The target is the BRCT domain of DNA ligase from Phytoplasma mali.

Target sequence: IKNNIFKNKKVIFTGILEKYSRNQAQNIVIELGGVIINSITNKTNYLILGKNPGSKLLKAKKFNIKVLQEHEFEELIK

Starting minibinder sequence: MMSRPVRRLARLGARGQRVVVRAFRRLERGEGSPRLRRRLRIMIRRLRIALRRVRRQIRRGVVDSNGVENIRANANDVIQEAREILAQ

All structures and binding effects described here were computed, and confirming them would take experiments.

The first design changed binder Arg25 to Gln, Glu28 to Ile and Glu84 to Gly. Arg25 had rested against target Leu58, Glu28 had formed a salt bridge with target Lys62, and Glu84 had joined target Lys59 by a salt bridge and Ser39 by a hydrogen bond. Predicted binding moved sharply downward, and the starting binder remained the incumbent, the best design so far. The variant could not be placed reliably on the target. Removing acidic partners from the target's lysines was a plausible cause, although no edit was isolated.

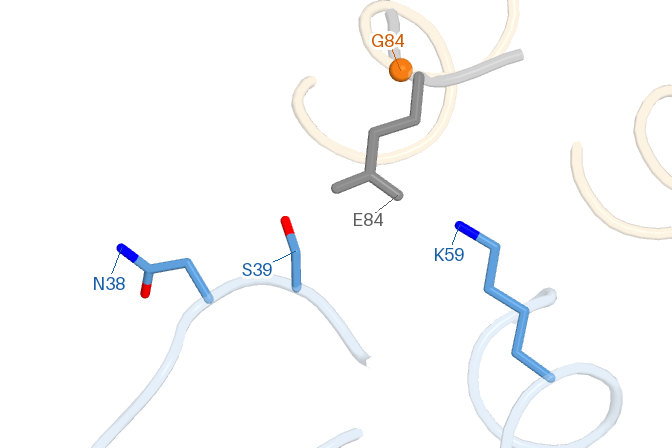
Binder Glu84 to Gly, with the old side chain in gray, the new residue in orange, and target Asn38, Ser39 and Lys59 in blue. Throughout, dashed lines are the polar contacts of just the one model drawn; a bond that most other predictions lack is treated as absent in the text.

The second design changed Gln17 to Arg, Val21 to Ile and Asn74 to His. Gln17 had lain along the target's Asn52 to Gly54 loop, hydrogen bonding to the Asn52 backbone, while Val21 had touched target Gly54 and Asn74 target Ile16. This binder was expected to bind more avidly than the incumbent, and replaced it. Arg17 lay against target Asn52 and Pro53 and bonded to the Pro53 backbone, Ile21 still covered Gly54, and His74 only grazed Asn52. Binder Asn70 and Gln80 lost some contacts. Larger side chains may have fitted the loop better, but the credit belonged to the edits as a group.

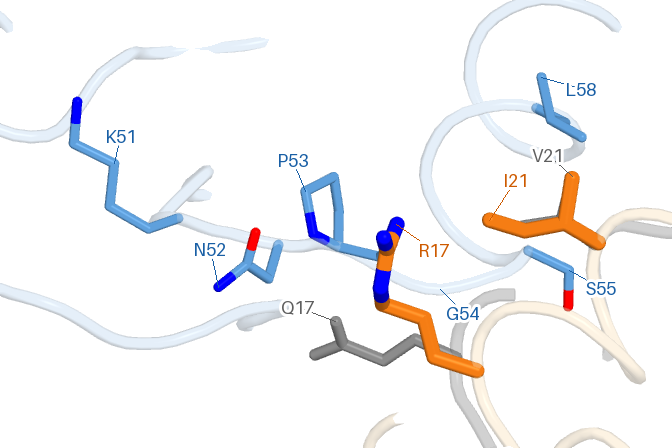
Binder Gln17 to Arg and Val21 to Ile, beside target Asn52, Pro53 and Gly54.

Next came Glu28 to Met, Ala73 to Glu and Glu81 to Gln. Glu28 now barely reached target Lys62, and Ala73 sat against target Arg22. Glu81 nestled against target Gly54, Ser55 and Lys56, hydrogen bonding to the serine's backbone and side chain and forming a salt bridge with the lysine. The edits were predicted to be highly detrimental to binding. No dependable bound arrangement emerged. Neutralizing Glu81 was a natural suspect, since an amide cannot sustain a salt bridge, though the other edits may have contributed.

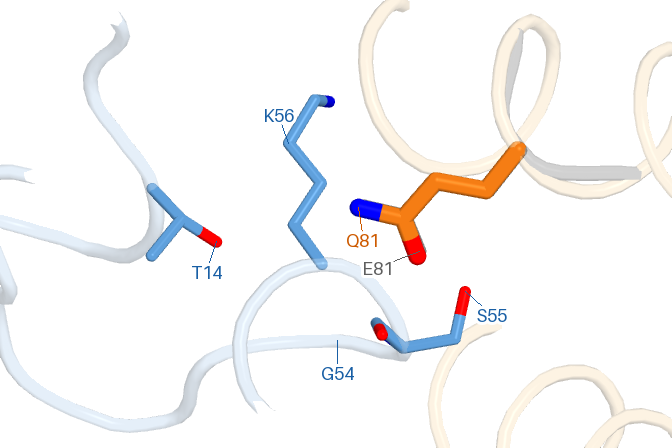
Binder Glu81 to Gln, laid onto the earlier design's pose, with target Gly54, Ser55 and Lys56.

Ala73, the binder residue resting on target Arg22, was then changed to Asp on its own. The computed effect was stronger binding, and the design became the incumbent. Asp73 still lay against Arg22, while binder Glu69 lost a hydrogen bond to the backbone of target Asn23. No new salt bridge appeared, but extra negative charge near the arginine probably improved the electrostatic match.

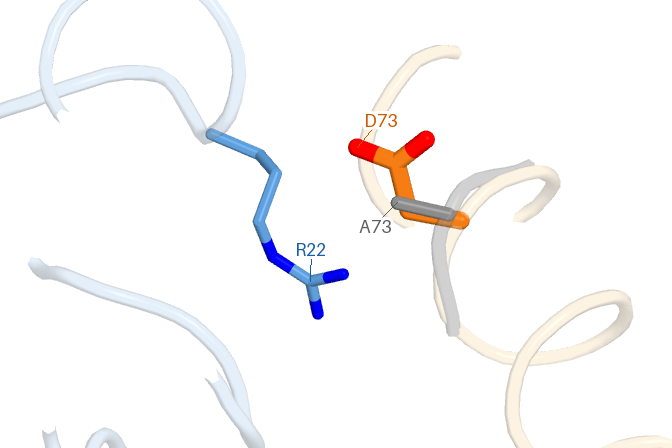
Binder Ala73 to Asp, beside target Arg22.

The following design combined Arg17 to Asn, Val20 to Ser and Glu84 to Ser. Arg17 had packed against target Asn52 and Pro53 and bonded to their backbones, Val20 had brushed target Ser55, and Glu84 had held target Ser39 and Lys59. Modelled binding fell steeply. Asn17 kept the backbone bonds without the packing, Ser20 made no lasting contact, and Ser84 merely grazed Lys59. Binder Gln80 also lost its bond to target Ser39. Contacts gained by binder Glu69 and Asn70 apparently could not make up for the missing packing and charge pairing.

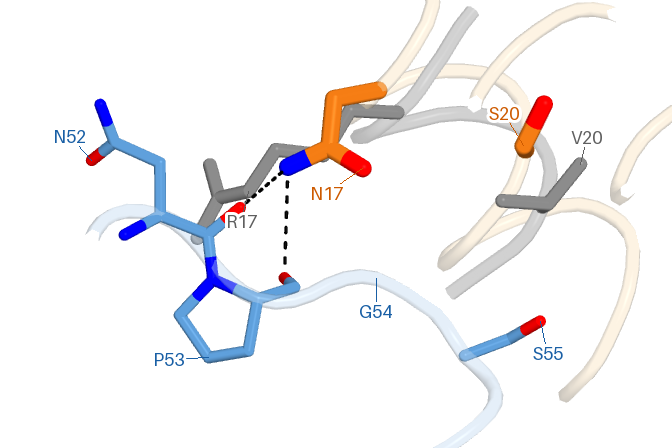
Binder Arg17 to Asn and Val20 to Ser, with target Asn52, Pro53, Gly54 and Ser55.

Arg8 to Gln altered a residue in the binder's first helix that had no persistent contact with the target. The variant was predicted to bind about as avidly as the incumbent and was not kept. Gln8 made no steady contact either, suggesting that this charge mattered little to recognition.

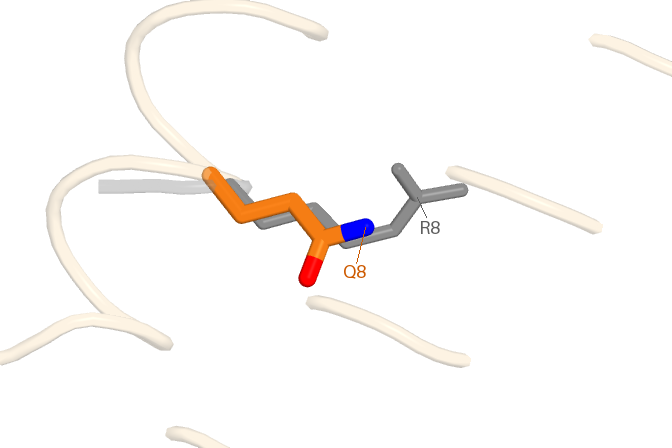
Binder Arg8 to Gln, with no target residue close enough to be drawn.

Phe24 to Leu replaced a binder ring that had lain against Ser55, Leu58 and Lys59 on a target helix. Applied to the incumbent, the edit was predicted to be severely detrimental. The binder no longer had a well-defined position on the target. Since leucine is also hydrophobic, that property alone seemed insufficient: the site probably needed the reach and broad, flat face of phenylalanine.

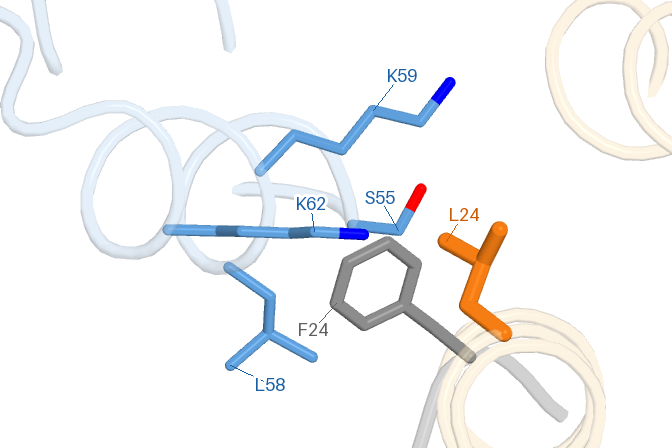
Binder Phe24 to Leu, with target Ser55, Leu58, Lys59 and Lys62.

Another design changed Gly13 to Ala, Glu69 to Ser and Asp73 back to Ala. Gly13 had made no steady contact, Glu69 had lightly touched target Ser21, Arg22 and Asn23, and Asp73 had leaned on Arg22. The expected effect was much weaker binding. Ala13 stayed out of contact, Ser69 only brushed target Ser21, and Ala73 still met Arg22, while binder His74 gained contact with target Ile16. The loss of negative charge around Arg22 offered an explanation consistent with the earlier benefit of Asp73, though each edit's share was unknown.

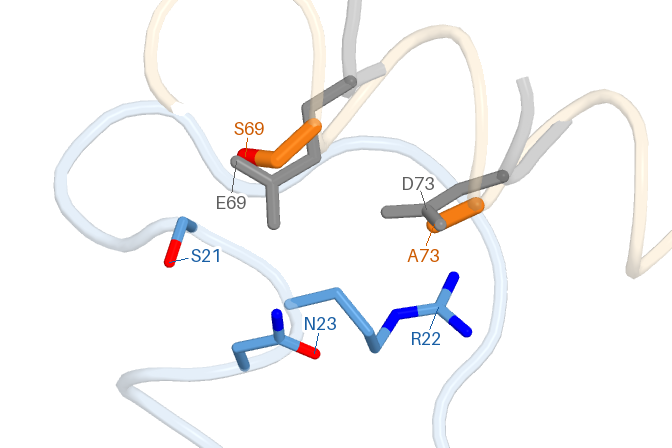
Binder Asp73 to Ala and Glu69 to Ser, with target Ser21, Arg22 and Asn23.

Binder Arg55, in the second helix and without a stable partner on the target, was changed to Gln. Predicted binding stayed about level, and the incumbent stood. The glutamine likewise found no partner, which probably explained the indifference.

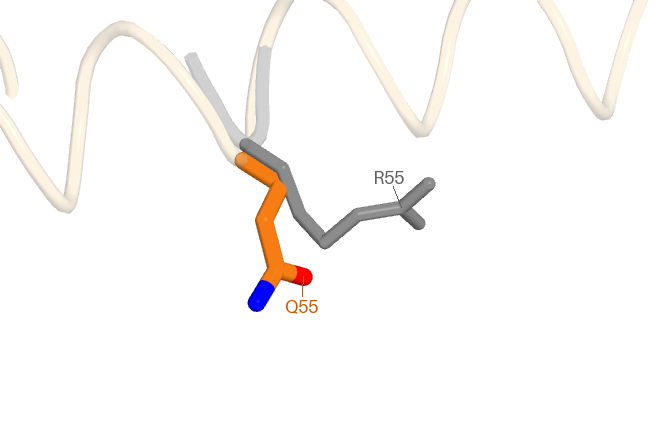
Binder Arg55 to Gln, with no target residue near enough to show.

The next design changed Arg15 to Ala and Gly16 to Ala in the binder's first helix, and Gly32 to Leu in a loop. None had steadily touched the target. This binder was predicted to bind more avidly than the incumbent and took its place. The new residues also remained out of contact, but binder Glu81 gained a hydrogen bond to the backbone of target Lys56. Alanine favors a helix more than glycine does, so a steadier helix beside Arg17 was one possible reason, although the edits were not separated.

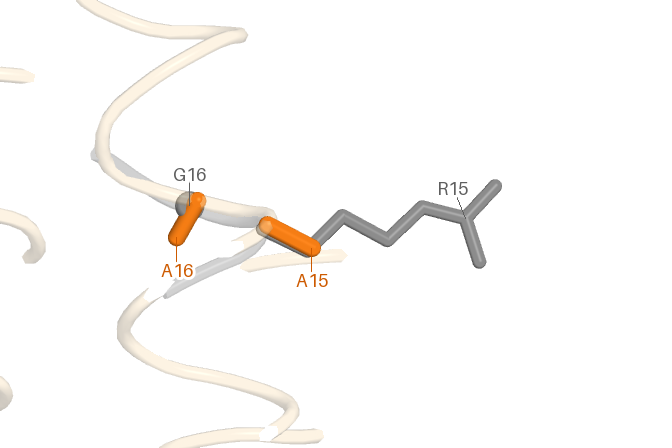
Binder Arg15 to Ala and Gly16 to Ala, with no target residue within drawing range.

Val20 to Pro, Glu69 to Tyr and Glu84 to Lys were tried together. Val20 had skimmed target Gly54 and Ser55, Glu69 had skimmed target Ser21 through Asn23, and Glu84 had bonded to target Ser39 and Lys59. The combination was computed to be very harmful to binding. It gave no trustworthy model of the complex. Proline could have distorted the first helix, and Lys84 could have repelled the target lysine that glutamate had attracted.

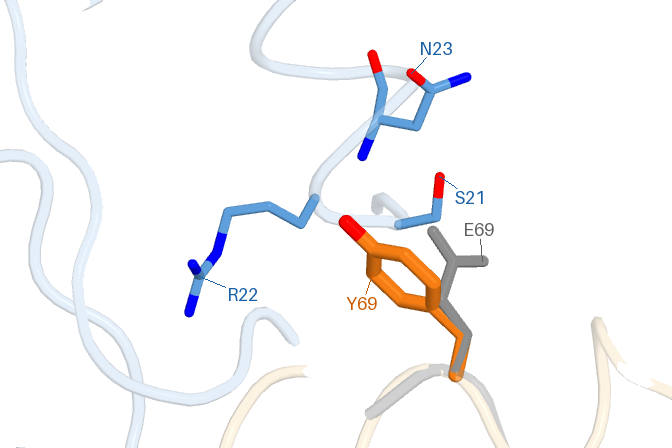
Binder Glu69 to Tyr, laid onto the earlier design's pose, with target Ser21, Arg22 and Asn23.

A further design changed Arg17 to His, Phe24 to Tyr and Gln80 to Tyr. Arg17 had held target Asn52 and Pro53, and Phe24 had covered target Ser55, Leu58 and Lys59. Gln80 had hydrogen bonded to target Ser39, Lys56 and the backbone of Asn38. Binding was expected to become far weaker. The binder's placement was uncertain, so the causes could only be inferred: histidine lacks arginine's reach, and the tyrosines may have crowded sites suited to a plain ring and a flexible amide.

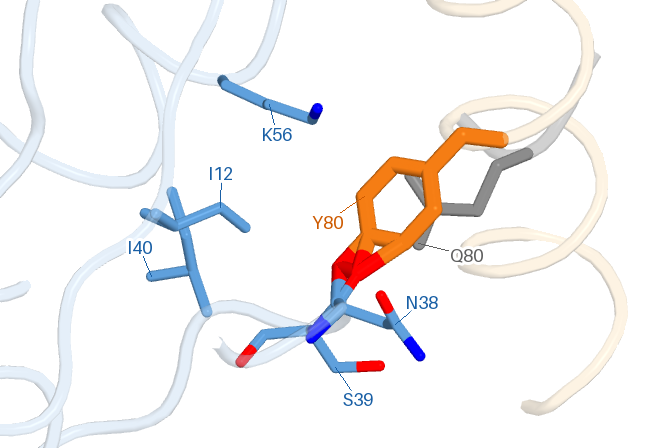
Binder Gln80 to Tyr, with target Asn38, Ser39 and Lys56.

Arg17 to Tyr and Phe24 to Ile were then combined with Glu81 to Phe. Arg17 had engaged the target's Asn52 loop, Phe24 the helix that follows it, and Glu81 the junction between them, at Gly54 through Lys56. Predicted binding dropped a long way. No reliable complex was found. Phenylalanine could supply neither the hydrogen bonds nor the charge of Glu81, and Ile24 may have shared the shortcoming of leucine at that position.

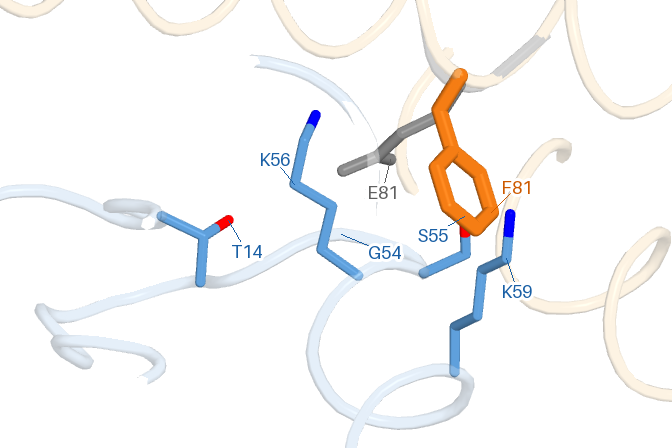
Binder Glu81 to Phe, laid onto the earlier design's pose, with target Gly54, Ser55 and Lys56.

The edits that followed were Ile21 to Thr, Glu69 to Trp and Asp77 to Ala. Ile21 had covered target Gly54, Glu69 had lain loosely by target Ser21 through Asn23, and Asp77 had formed a salt bridge with target Arg22. The variant was expected to bind far less avidly than the incumbent. Its contacts could not be assigned with confidence. Acidic groups had again been removed near Arg22, a likely cost, though the smaller Thr21 or bulky Trp69 may also have mattered.

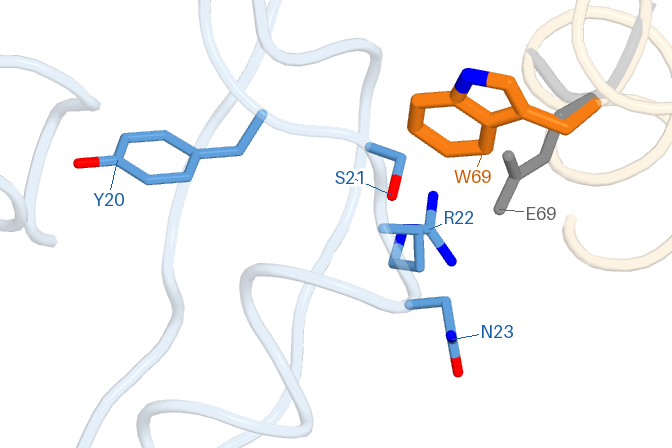
Binder Glu69 to Trp, laid onto the earlier design's pose, with target Tyr20, Ser21, Arg22 and Asn23.

Met43 to Ala shortened a side chain in the binder's second helix that had no lasting contact with the target. The edit was predicted to be detrimental to binding. Ala43 also stayed out of contact, while binder Asn70 and His74 gained hydrogen bonds to the backbones of target Leu17 and Asn52, respectively. The contacts did not explain the decline; methionine may have helped support the binder's own fold.

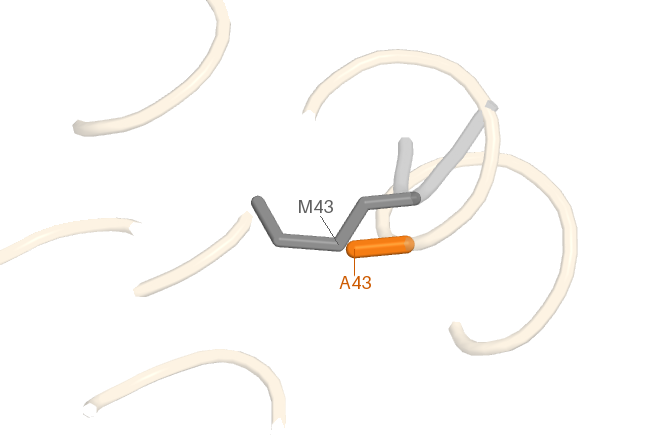
Binder Met43 to Ala, with no target residue close enough to be drawn.

Arg8 to Gln was tried again on the current incumbent, where Arg8 still had no steady target contact. Computed binding became neither appreciably stronger nor weaker, and arginine was retained. As before, Gln8 did not engage the target.

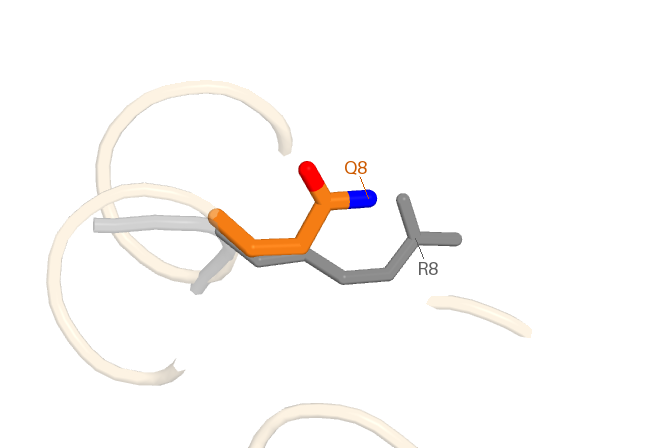
Binder Arg8 to Gln, with no target residue near enough to show.

Arg55 to Gln was also repeated, with binder Arg55 still lacking a target partner. Predicted binding showed no clear direction, and the edit was not carried forward. Gln55 again lay outside the interface.

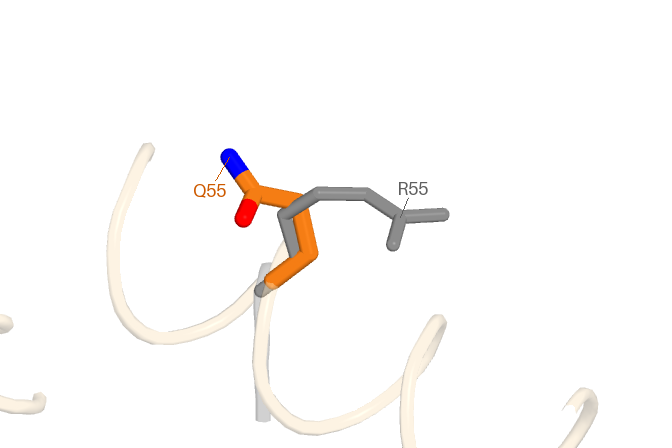
Binder Arg55 to Gln, with no target residue within drawing range.

Another design joined Arg17 to Tyr with Asn70 to His and Glu84 to Phe. Arg17 had bonded to the backbones of target Asn52 and Pro53, Asn70 had rested on target Ile16, and Glu84 had paired with target Ser39 and Lys59. This binder was predicted to bind much less avidly than the incumbent. It adopted no convincing bound position. Rigid rings probably substituted poorly for the flexible polar side chains, but no single edit could be blamed.

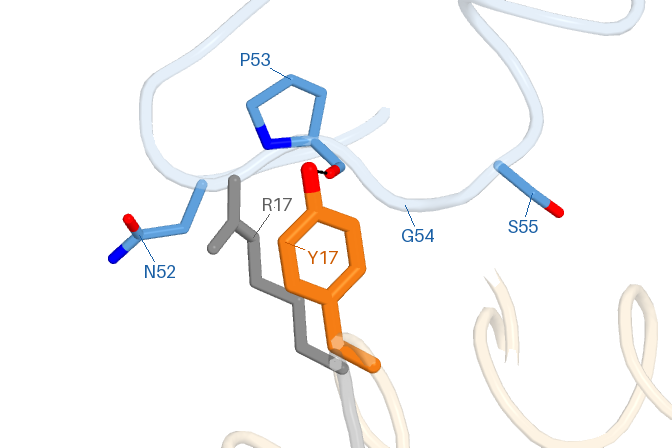
Binder Arg17 to Tyr, with target Asn52, Pro53, Gly54 and Ser55.

Ile21 to His changed only the binder residue lying over target Gly54. The edit was modelled as strongly detrimental to binding. The binder could no longer be positioned with confidence. Glycine leaves the target's backbone exposed, and that surface appeared to suit valine or isoleucine better than a polar ring.

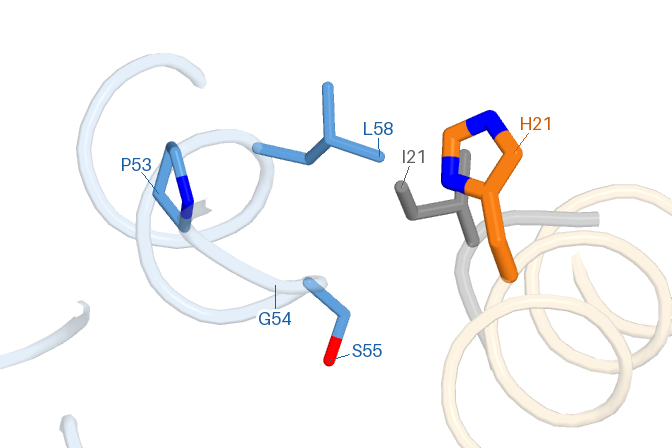
Binder Ile21 to His, with target Pro53, Gly54, Ser55 and Leu58.

The best design overall carried Arg15 to Ala, Gly16 to Ala, Gln17 to Arg, Val21 to Ile, Gly32 to Leu, Ala73 to Asp and Asn74 to His. Its predicted binding was far better than that of the starting binder, and its interface was modelled with confidence.

Final sequence: MMSRPVRRLARLGAAARRVVIRAFRRLERGELSPRLRRRLRIMIRRLRIALRRVRRQIRRGVVDSNGVENIRDHANDVIQEAREILAQ

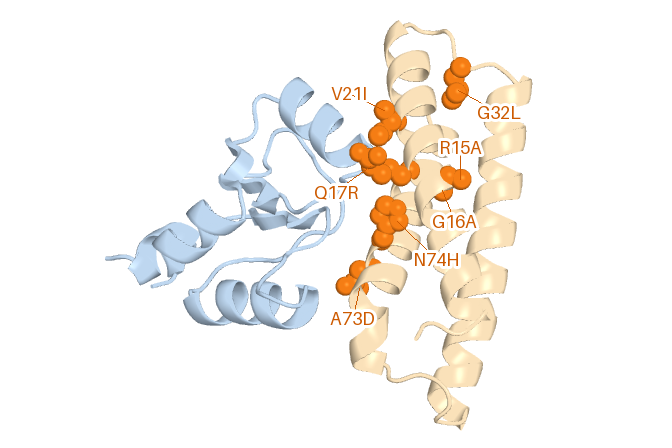
The whole final complex, with the target in pale blue, the binder in pale orange, and side chains that differ from the start as orange spheres.

The predictions favored a binder whose first helix fitted closely against the target from Asn52 to Lys59. This called for a long hydrogen bond donor such as arginine at binder position 17, a branched nonpolar side chain at 21 and phenylalanine at 24, with Arg25 resting on target Leu58. Single edits supported the choices at 21 and 24, whereas the preference at 17 was inferred from combinations.

On the third helix, the predictions favored acids facing the target's basic residues: Asp73 and Asp77 at target Arg22, Glu81 at target Ser55 and Lys56, and Glu84 at target Ser39 and Lys59. Of these, only Asp73 was tested alone. Binder Gln80 added hydrogen bonds around target Ser39, and binder Asn70 met target Ile16. Away from the interface, glutamine was tolerated at binder positions 8 and 55, and alanines at 15 and 16 together with leucine at 32 were favored. The predictions argued against shortening Met43, placing leucine at 24 or histidine at 21, and combinations that stripped away the interface acids or put aromatic rings in place of its hydrogen-bonding side chains.